The target is a c-type cytochrome from a Gammaproteobacteria bacterium, possibly one domain of the full protein: MAKKEPAPAAQPEPAPVAAPATAQPAGGGAELFVSKACSSCHGADANTPLMPAYPKLAGQNSQYLAQQMRDIKSGARNHGQTMVMKGVIAGVSDDEIQAIADWLGTL

The starting binder is an antibody Fv with these heavy and light chains: VH: QVQLVESGGVVVQPGGSLRLSCAASGFTFDDDVMHWVRQAPGKGLEWVSLIMDILDYIHYSDSVKGRFTISRDNSKNSLYLQMNSLRTEDTALYYCAKIDFLSFAYMYFDAWGQGTLVTVSS VL: QSVLTQPPSASGTPGQRVTISCSGSSANIRYYFVNWYQHLPGTAPKLLIYSNDKRPSGVPDRFSGSKSGTSASLAISGLQSEDEADYYCAALEEGEPVVFGGGTKLTVL

The two are predicted to dock like this:
């Protein structure tokens, strides 16, 4: 990995409840996209979906993508086609959602 | 228990047509992704087609596209394959197989039938 | 010709460990899950390994799967005579929901 980016914006958490020093979201986003089965429907490049009805995700706004995944997971976005994705996203944590979305936004 | 039973395989001449059926029981047929997979004599498994009602999605392998039509009748728990313009290379044992709806993203067949034999020869 | 390459045959004696390889590419194995099927001719194929390395209920733990890069492997430890069968890897291929390897005929000597 090329850059150890110091986290100058590291939030001052008095207790280490989150795993702040052990998280590797940037390198993990692409791997998570595969291991959490996102690639099966959206394509490995996030731009070649299995079905025409599935969106191309590559390069979309990271904050928008993270919110859409959270809305599907919570049920706030809930129509027939999202039922398949809700099952997949149920096993994806909020931190992992953000890592995937951040990676998607770099494409 | 989940069961898939294929029928309709017979000997047919090249250029002919044939319709295969697969009767399903023991699961919620309407939601699951149904597939046809075939095995030519002495060869390996070859995926043929899928149908998924919930996403309004049908897909065919290039080898059968334009000649075969997959369909289903959920009121009869039945899957069909209409095969037209048959060729000798379509000779195979045809399996019905399924993917559970909740596991669709993982793309594995959790149930298979025993197969029905189609022989295309003149 | 299969886009997933398996050896056409493999063999072993009872009690040995045998591995069956499945070589693919970035269009399939690298970015998509690998599944394995056991097929005894004259019977329905049976799911043996799913999602690279998971066993469905009823499959003995002597069967294991793994994946690295563009290749996957099925390992059978403690080989038994009833393991004599054809074995297929399968994966999603870009543009195709399912592609199978060419199959490996395993002989137990």
């Amino acid at each position: 990995m090329a850059k150890k980016e110091p986290a100058p914006a590291a939030q001052p958490e008095p207790a280490p409840v989150a795993a702040p020093a052990t998280a590797q979201p940037a390198g993990g986003g692409a791997e998570l996209f595969v291991s959490k089965a996102c690639s099966s429907c959206h394509g490995a490049d996030a731009n070649t979906p299995l079905m025409p009805a599935y969106p191309k995700l590559a390069g979309q706004n990271s904050q928008y993508l993270a919110q859409q995944m959270r809305d599907i997971k919570s049920g706030a976005r809930n129509h027939g086609q999202t039922m398949v994705m809700k099952g997949v996203i149920a096993g994806v944590s909020d931190d992992e959602i953000q890592a995937i979305a951040d990676w998607l936004g770099t494409l | 228990q989940v069961q898939l039973v294929e029928s309709g395989g017979v000997v047919v001449q090249p250029g002919g047509s044939l319709r295969l059926s697969c009767a399903a029981s023991g699961f919620t047929f309407d939601d699951d992704v149904m597939h046809w997979v075939r095995q030519a004599p002495g060869k390996g498994l070859e995926w043929v087609s899928l149908i998924m009602d919930i996403l309004d999605y049908i897909h065919y392998s290039d080898s059968v596209k334009g000649r075969f039509t997959i369909s289903r009748d959920n009121s009869k728990n039945s899957l069909y394959l209409q095969m037209n313009s048959l060729r000798t290379e379509d000779t195979a044992l045809y399996y019905c197989a399924k993917i559970d709806f909740l596991s669709f993203a993982y793309m594995y067949f959790d149930a298979w039938g025993q197969g029905t034999l189609v022989t295309v020869s003149s | 010709q299969s886009v997933l390459t398996q050896p056409p045959s493999a063999s072993g004696t009872p009690g040995q460990r045998v591995t069956i390889s499945c070589s693919g590419s970035s269009a399939n194995i690298r970015y998509y899950f690998v599944n394995w099927y056991q097929h005894l001719p004259g019977t329905a194929p049976k799911l043996l390994i799913y999602s690279n390395d998971k066993r469905p209920s009823g499959v003995p733990d002597r069967f294991s799967g793994s994946k690295s890069g563009t290749s996957a492997s099925l390992a059978i430890s403690g080989l038994q005579s009833e393991d004599e069968a054809d074995y297929y890897c399968a994966a999603l291929e870009e543009g195709e929901p399912v592609v199978f390897g060419g199959g490996t005929k395993l002989t137990v000597l």

The site on the target combines helical residues, including Ser35, Ser39, Ser40, Met83 and Val84, with loop residues such as Ala37, Ala44, Leu50, Met51 and Tyr54. The heavy chain covers the largely hydrophobic patch around Met51 and Val84, while the light chain meets the small residues between Ser35 and Ala44. Numbering runs sequentially along each chain, without a standard antibody scheme.

Every structure and every change in binding described here is predicted rather than measured. Each mutant is made from, and compared with, the working design, meaning the best one so far.

## Methionine at heavy 106

Does heavy Tyr106Met matter, given that this CDR-H3 tyrosine rests on target Ala37? The mutant ranks about the same, so tyrosine stays. Methionine reaches the same alanine, suggesting that its small methyl group needs no aromatic partner.

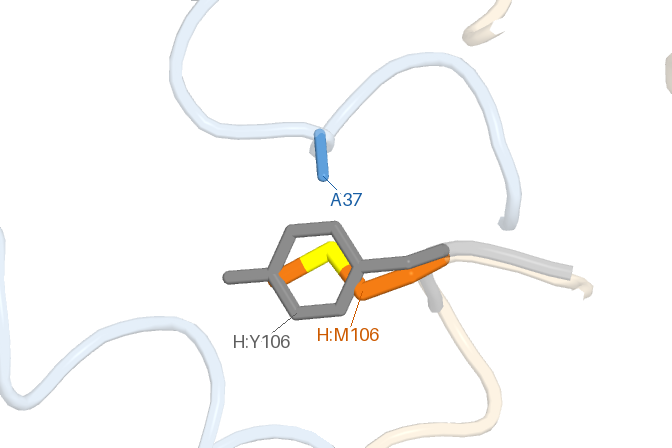
Heavy Tyr106Met beside target Ala37, with the old side chain in gray, the new one in orange and the target's residues in blue. Each close-up shows one of several predicted models, with close polar atoms joined by dashes; the text goes by what most predictions agree on, which may be fewer bonds.

## Aromatics at heavy 107 and light 97

What comes of heavy Met107Phe/light Pro97Tyr, when both old residues only graze target Leu50? The prediction is essentially unchanged, and neither edit is kept.

Heavy Phe107 settles against target Ser40 and Leu50, while light Tyr97 remains at the fringe. Elsewhere, heavy Phe104 loses target Cys41, and light Glu94 comes near the similarly negative target Asp45. Gains and costs may cancel.

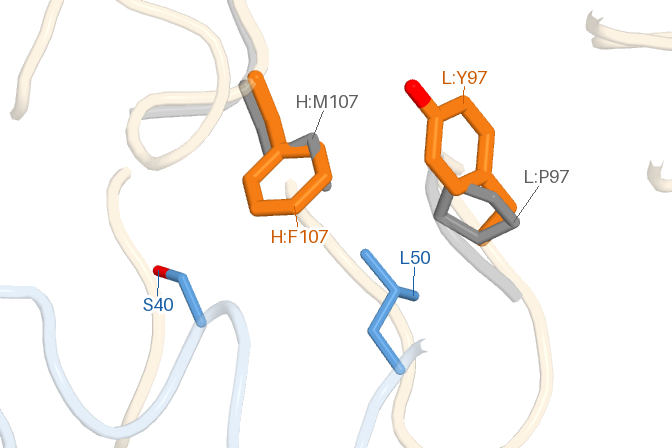
Heavy Met107Phe/light Pro97Tyr with target Ser40 and Leu50.

## Glutamine at heavy 55

How does heavy Leu55Gln fare in CDR-H2, where the leucine lies against target Met51, Tyr54, Gln81 and Val84? It is predicted to bind better and becomes the working design.

Glutamine touches the same residues, so contacts alone do not explain the gain. Its amide may suit the polar groups of target Tyr54 and Gln81, while its carbon stem still covers the hydrophobic neighbors.

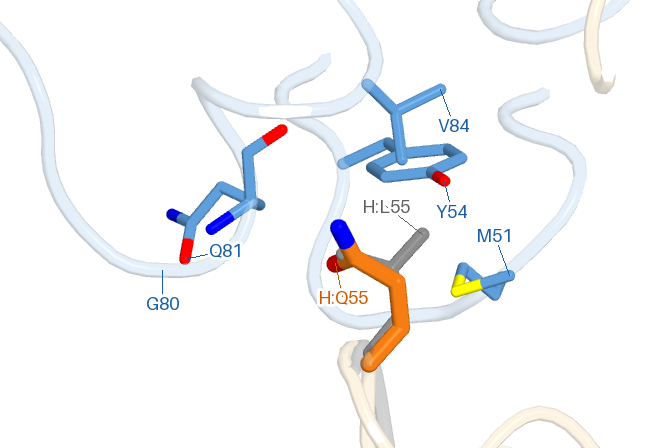
Heavy Leu55Gln with target Met51, Tyr54, Gly80, Gln81 and Val84, the old binder laid onto the new pose.

## Threonine at light 33

What does light Phe33Thr do to a CDR-L1 position whose ring spans target Ser35 and Ala37? This edit is expected to hurt, and it is dropped.

Threonine keeps Ala37 but seems too short to reach Ser35. Across the interface, heavy Tyr57 loses a hydrogen bond to the backbone of target Leu50, and heavy Phe104 loses contact with target Met51.

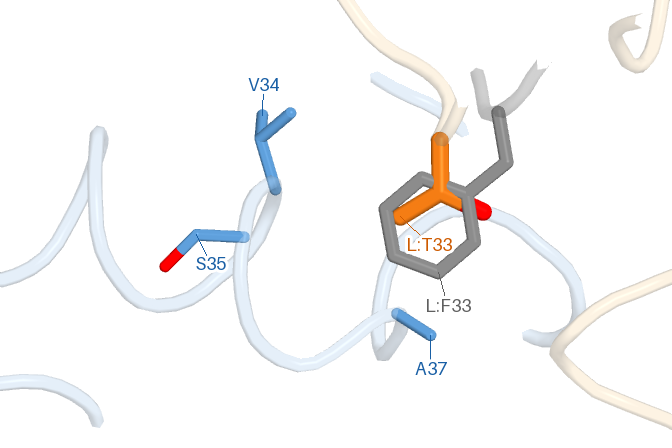
Light Phe33Thr with target Val34, Ser35 and Ala37.

## Tyrosine at light 33

And light Phe33Tyr, which adds a hydroxyl to the ring lying on target Ser35 and Ala37? It comes out behind in the prediction, so phenylalanine remains.

Tyrosine keeps both contacts and adds a hydrogen bond to the Ser35 backbone, but the bond from heavy Tyr57 to target Leu50 disappears again. Accommodating the longer side chain may cost more elsewhere than it earns locally.

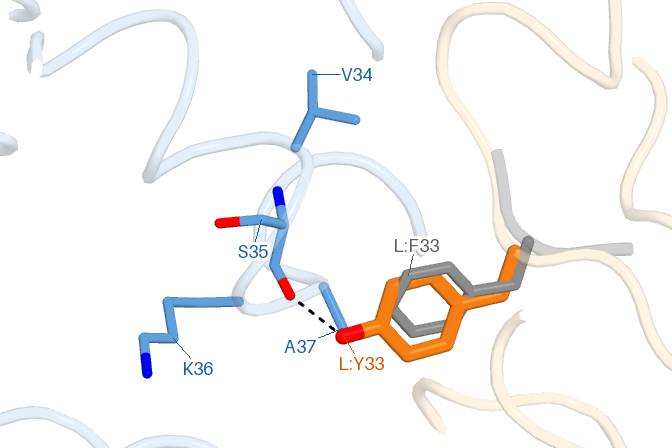
Light Phe33Tyr with target Val34, Ser35, Lys36 and Ala37.

## Asparagine at heavy 104, glycine at light 32

What happens with heavy Phe104Asn/light Tyr32Gly? The phenylalanine sits among target Cys41, Leu50, Met51 and Val84. The tyrosine covers target Ser39 and Ser40 and hydrogen-bonds to the backbone of Ala44.

The mutant ranks far worse and is discarded. It has no reliable modelled pose, so new contacts cannot be read. Removing both rings plausibly strips away much of the interface, though the blame cannot be divided between them.

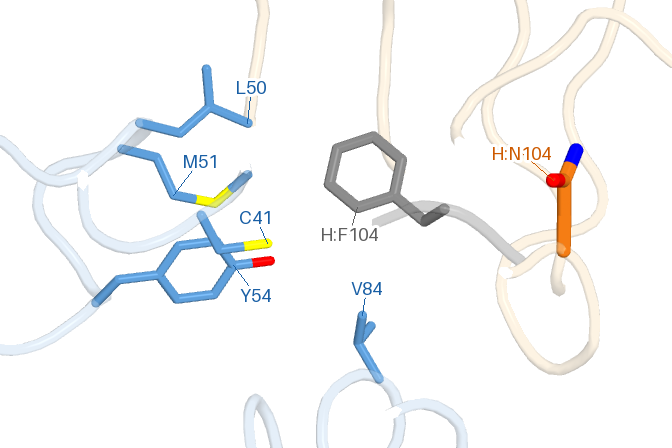
Heavy Phe104Asn with target Cys41, Leu50, Met51, Tyr54 and Val84, the mutant laid onto the earlier design's pose.

## Leucine at light 33

How does light Phe33Leu compare with the ring resting on target Ser35 and Ala37? Leucine comes out ahead in the prediction and joins the working design.

Both contacts survive, and the binder shifts on the target. Leucine may offer the reach that threonine lacks with less bulk than either aromatic, letting the whole interface settle more comfortably.

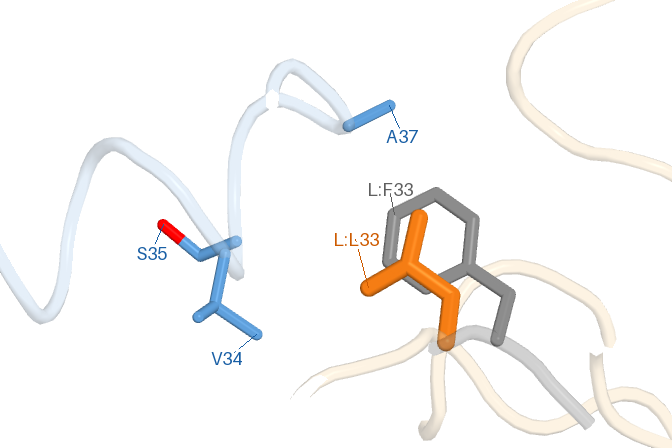
Light Phe33Leu with target Val34, Ser35 and Ala37.

## Isoleucine at heavy 28, methionine at heavy 105

What is the effect of heavy Thr28Ile/Ala105Met? The CDR-H1 threonine has no consistent target contact, while the CDR-H3 alanine hydrogen-bonds through its backbone to target Ser40.

The pair is predicted to bind far worse and is set aside, with no trustworthy pose to inspect. Methionine may crowd a spot where the binder's backbone must approach closely, but neither edit is tested alone.

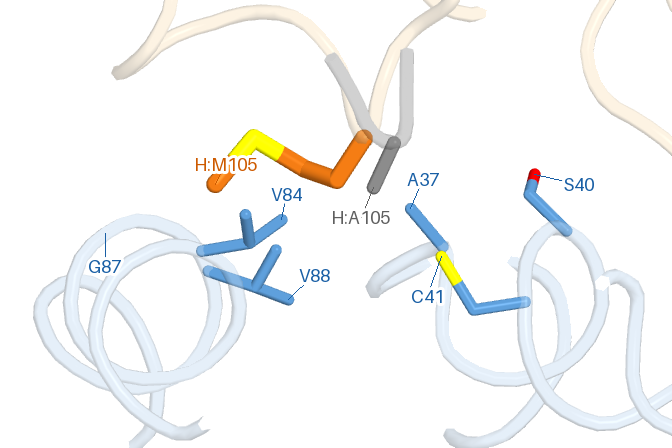
Heavy Ala105Met with target Ala37, Ser40, Cys41, Val84, Gly87 and Val88, the mutant laid onto the earlier design's pose.

## Leucine at heavy 55

With light Leu33 in place, what does the reversal heavy Gln55Leu do? The glutamine currently touches target Met51, Tyr54 and Val84.

The mutant ranks worse, so glutamine stays. The pose moves, and leucine trades Tyr54 for Gln81. Glutamine is now preferred in both backgrounds, supporting the idea that this partly polar spot suits an amide.

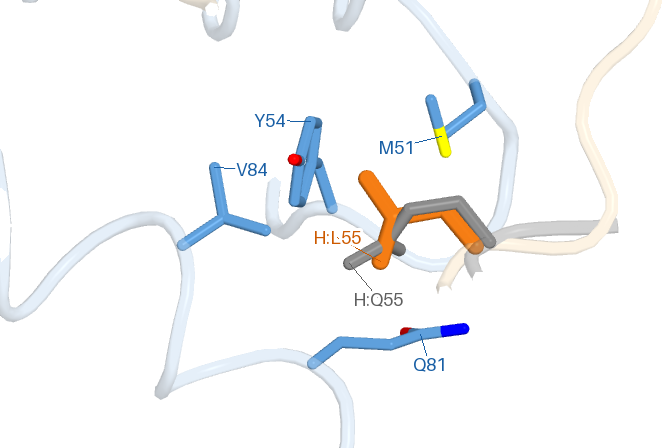
Heavy Gln55Leu with target Met51, Tyr54, Gln81 and Val84.

## Arginine at heavy 104

How does heavy Phe104Arg play out where the ring meets target Cys41, Leu50, Met51 and Val84? It is predicted to bind worse and is not kept.

Arginine retains only Val84, and the binder shifts. Heavy Gln55 loses target Val84, while heavy Leu102 replaces heavy Phe101 against target Met83. A flexible, charged side chain is probably a poor match for this hydrophobic patch.

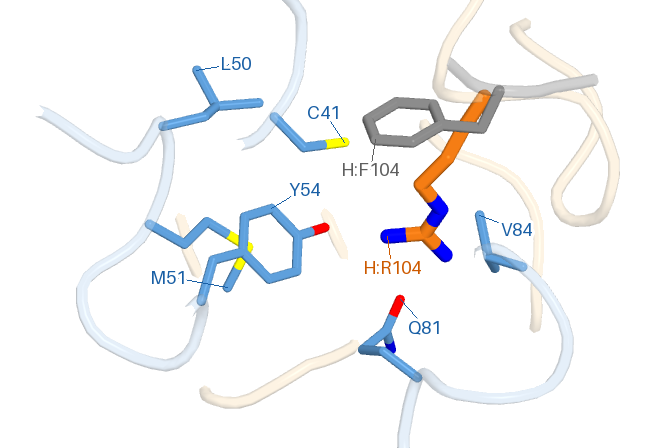
Heavy Phe104Arg with target Cys41, Leu50, Met51, Tyr54, Gln81 and Val84.

## Glutamine at heavy 106

Does heavy Tyr106Gln, a polar replacement for the ring on target Ala37, change anything? The prediction hardly moves, and tyrosine is retained. Glutamine only brushes Ala37, which, together with the methionine result, suggests that this contact contributes little.

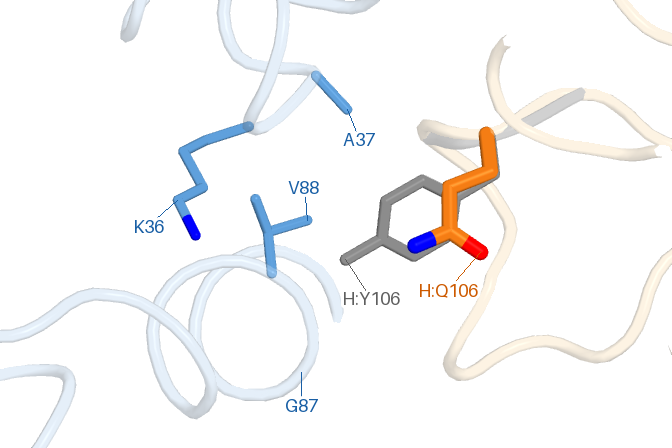
Heavy Tyr106Gln with target Lys36, Ala37, Gly87 and Val88.

## Tryptophan at heavy 57, methionine at heavy 101

What about heavy Tyr57Trp/Phe101Met? The tyrosine lies on target Leu50 and Met51, and the phenylalanine on target Met83 and Val84.

Together the edits are expected to help, and both enter the working design. Each new residue keeps its predecessor's partners. The broader tryptophan may cover its patch more fully, or flexible methionine may fit more easily, but neither can be credited individually.

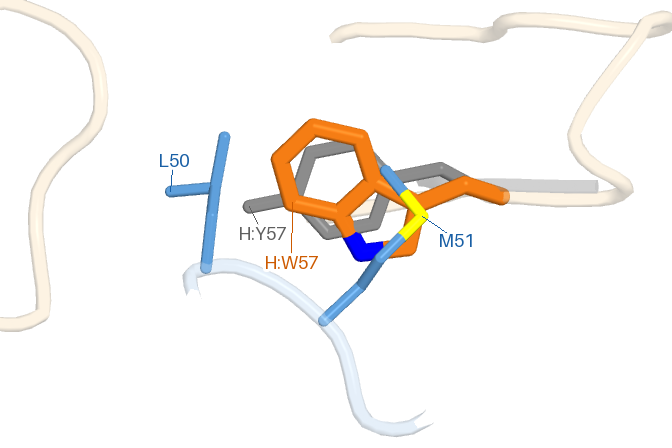
Heavy Tyr57Trp with target Leu50 and Met51.

## Tryptophan at heavy 104, isoleucine at light 33

Where does heavy Phe104Trp/light Leu33Ile lead? The phenylalanine now touches target Cys41, Leu50 and Val84, and the leucine target Ser35 and Ala37.

This mutant comes out far behind in the prediction and is dropped. Heavy Trp104 gains a hydrogen bond to target Tyr54 but loses Cys41, and heavy Gln55 loses its Tyr54 contact. Light Ile33 misses Ser35, as threonine did, and both branch close to the backbone. An oversized ring, a poorly shaped branch or both could be responsible.

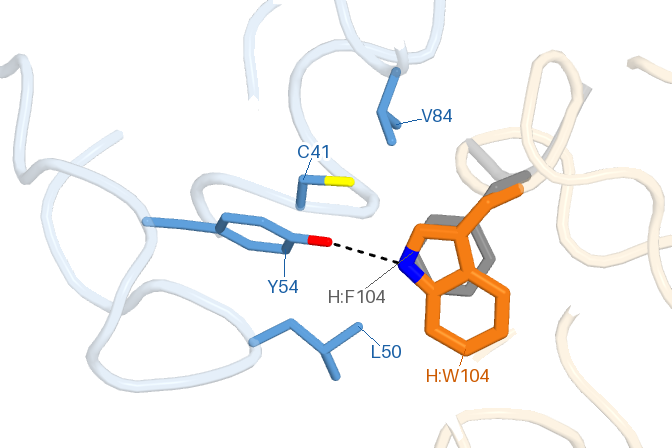
Heavy Phe104Trp with target Cys41, Leu50, Tyr54 and Val84.

## Phenylalanine at light 97

Does light Pro97Phe matter, when this CDR-L3 proline now has no regular contact with the target? The mutant ranks better and becomes the working design.

Phenylalanine makes no lasting target contact either. Instead, heavy Met107 gains target Ser40, while heavy Phe104 loses target Cys41. The effect may be indirect, through the seating of CDR-H3, though the contacts leave that unsettled.

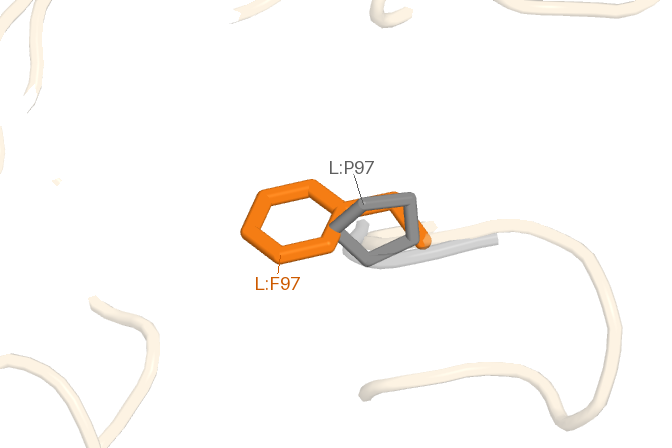
Light Pro97Phe, with no target residue close enough to be drawn.

## Leucine at light 50

What follows from light Tyr50Leu, at a framework position with no persistent target contact? Predicted binding is about the same, so tyrosine stays. Leucine does not engage the target either, which probably explains the indifference.

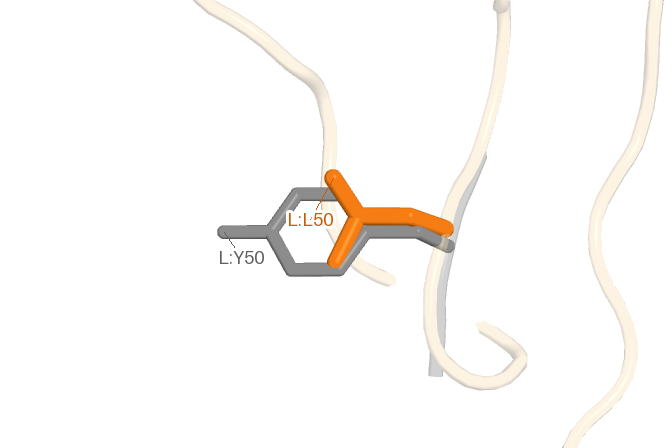
Light Tyr50Leu, with no target residue close enough to be drawn.

## The resulting design

The best design overall carries heavy Leu55Gln/Tyr57Trp/Phe101Met and light Phe33Leu/Pro97Phe: VH: QVQLVESGGVVVQPGGSLRLSCAASGFTFDDDVMHWVRQAPGKGLEWVSLIMDIQDWIHYSDSVKGRFTISRDNSKNSLYLQMNSLRTEDTALYYCAKIDMLSFAYMYFDAWGQGTLVTVSS VL: QSVLTQPPSASGTPGQRVTISCSGSSANIRYYLVNWYQHLPGTAPKLLIYSNDKRPSGVPDRFSGSKSGTSASLAISGLQSEDEADYYCAALEEGEFVVFGGGTKLTVL

It is predicted to bind far better than the starting antibody, and its interface is modelled with confidence.

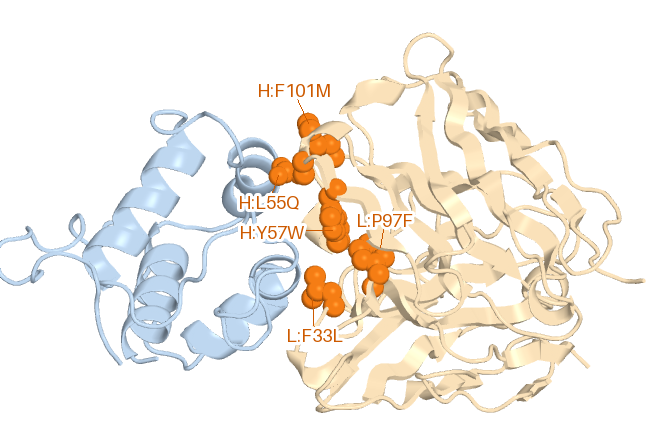
The whole final complex, with the target in pale blue, the binder in pale orange and the side chains that differ from the start as orange spheres.

## What this target wants

On the hydrophobic patch, the predictions favor phenylalanine at heavy 104, against target Leu50 and Val84. Tryptophan at heavy 57 covers target Leu50 and Met51, and is favored together with heavy Met101, which has no steady contact in the final model. At the patch's polar edge, glutamine is preferred to leucine at heavy 55, where it ends up hydrogen-bonded to target Gln81.

Around target Ser39, Ser40 and Ala44, the best model relies on close hydrogen bonds from heavy Ala105 and light Tyr31 and Tyr32, with heavy Met107 and light Leu92 also touching Ser40. Light 33 does best with leucine, a medium-sized hydrophobic residue that reaches both target Ser35 and Ala37. Phenylalanine is favored at light 97 despite lacking direct contact, while heavy 106 and light 50 tolerate the replacements tried.

The predictions argue against arginine at heavy 104 and threonine or tyrosine at light 33. Paired edits also suggest caution about resizing heavy 104, enlarging heavy 105, removing the ring at light 32 or putting isoleucine at light 33. An extra hydrogen bond does not guarantee better predicted binding, especially when contacts elsewhere are lost.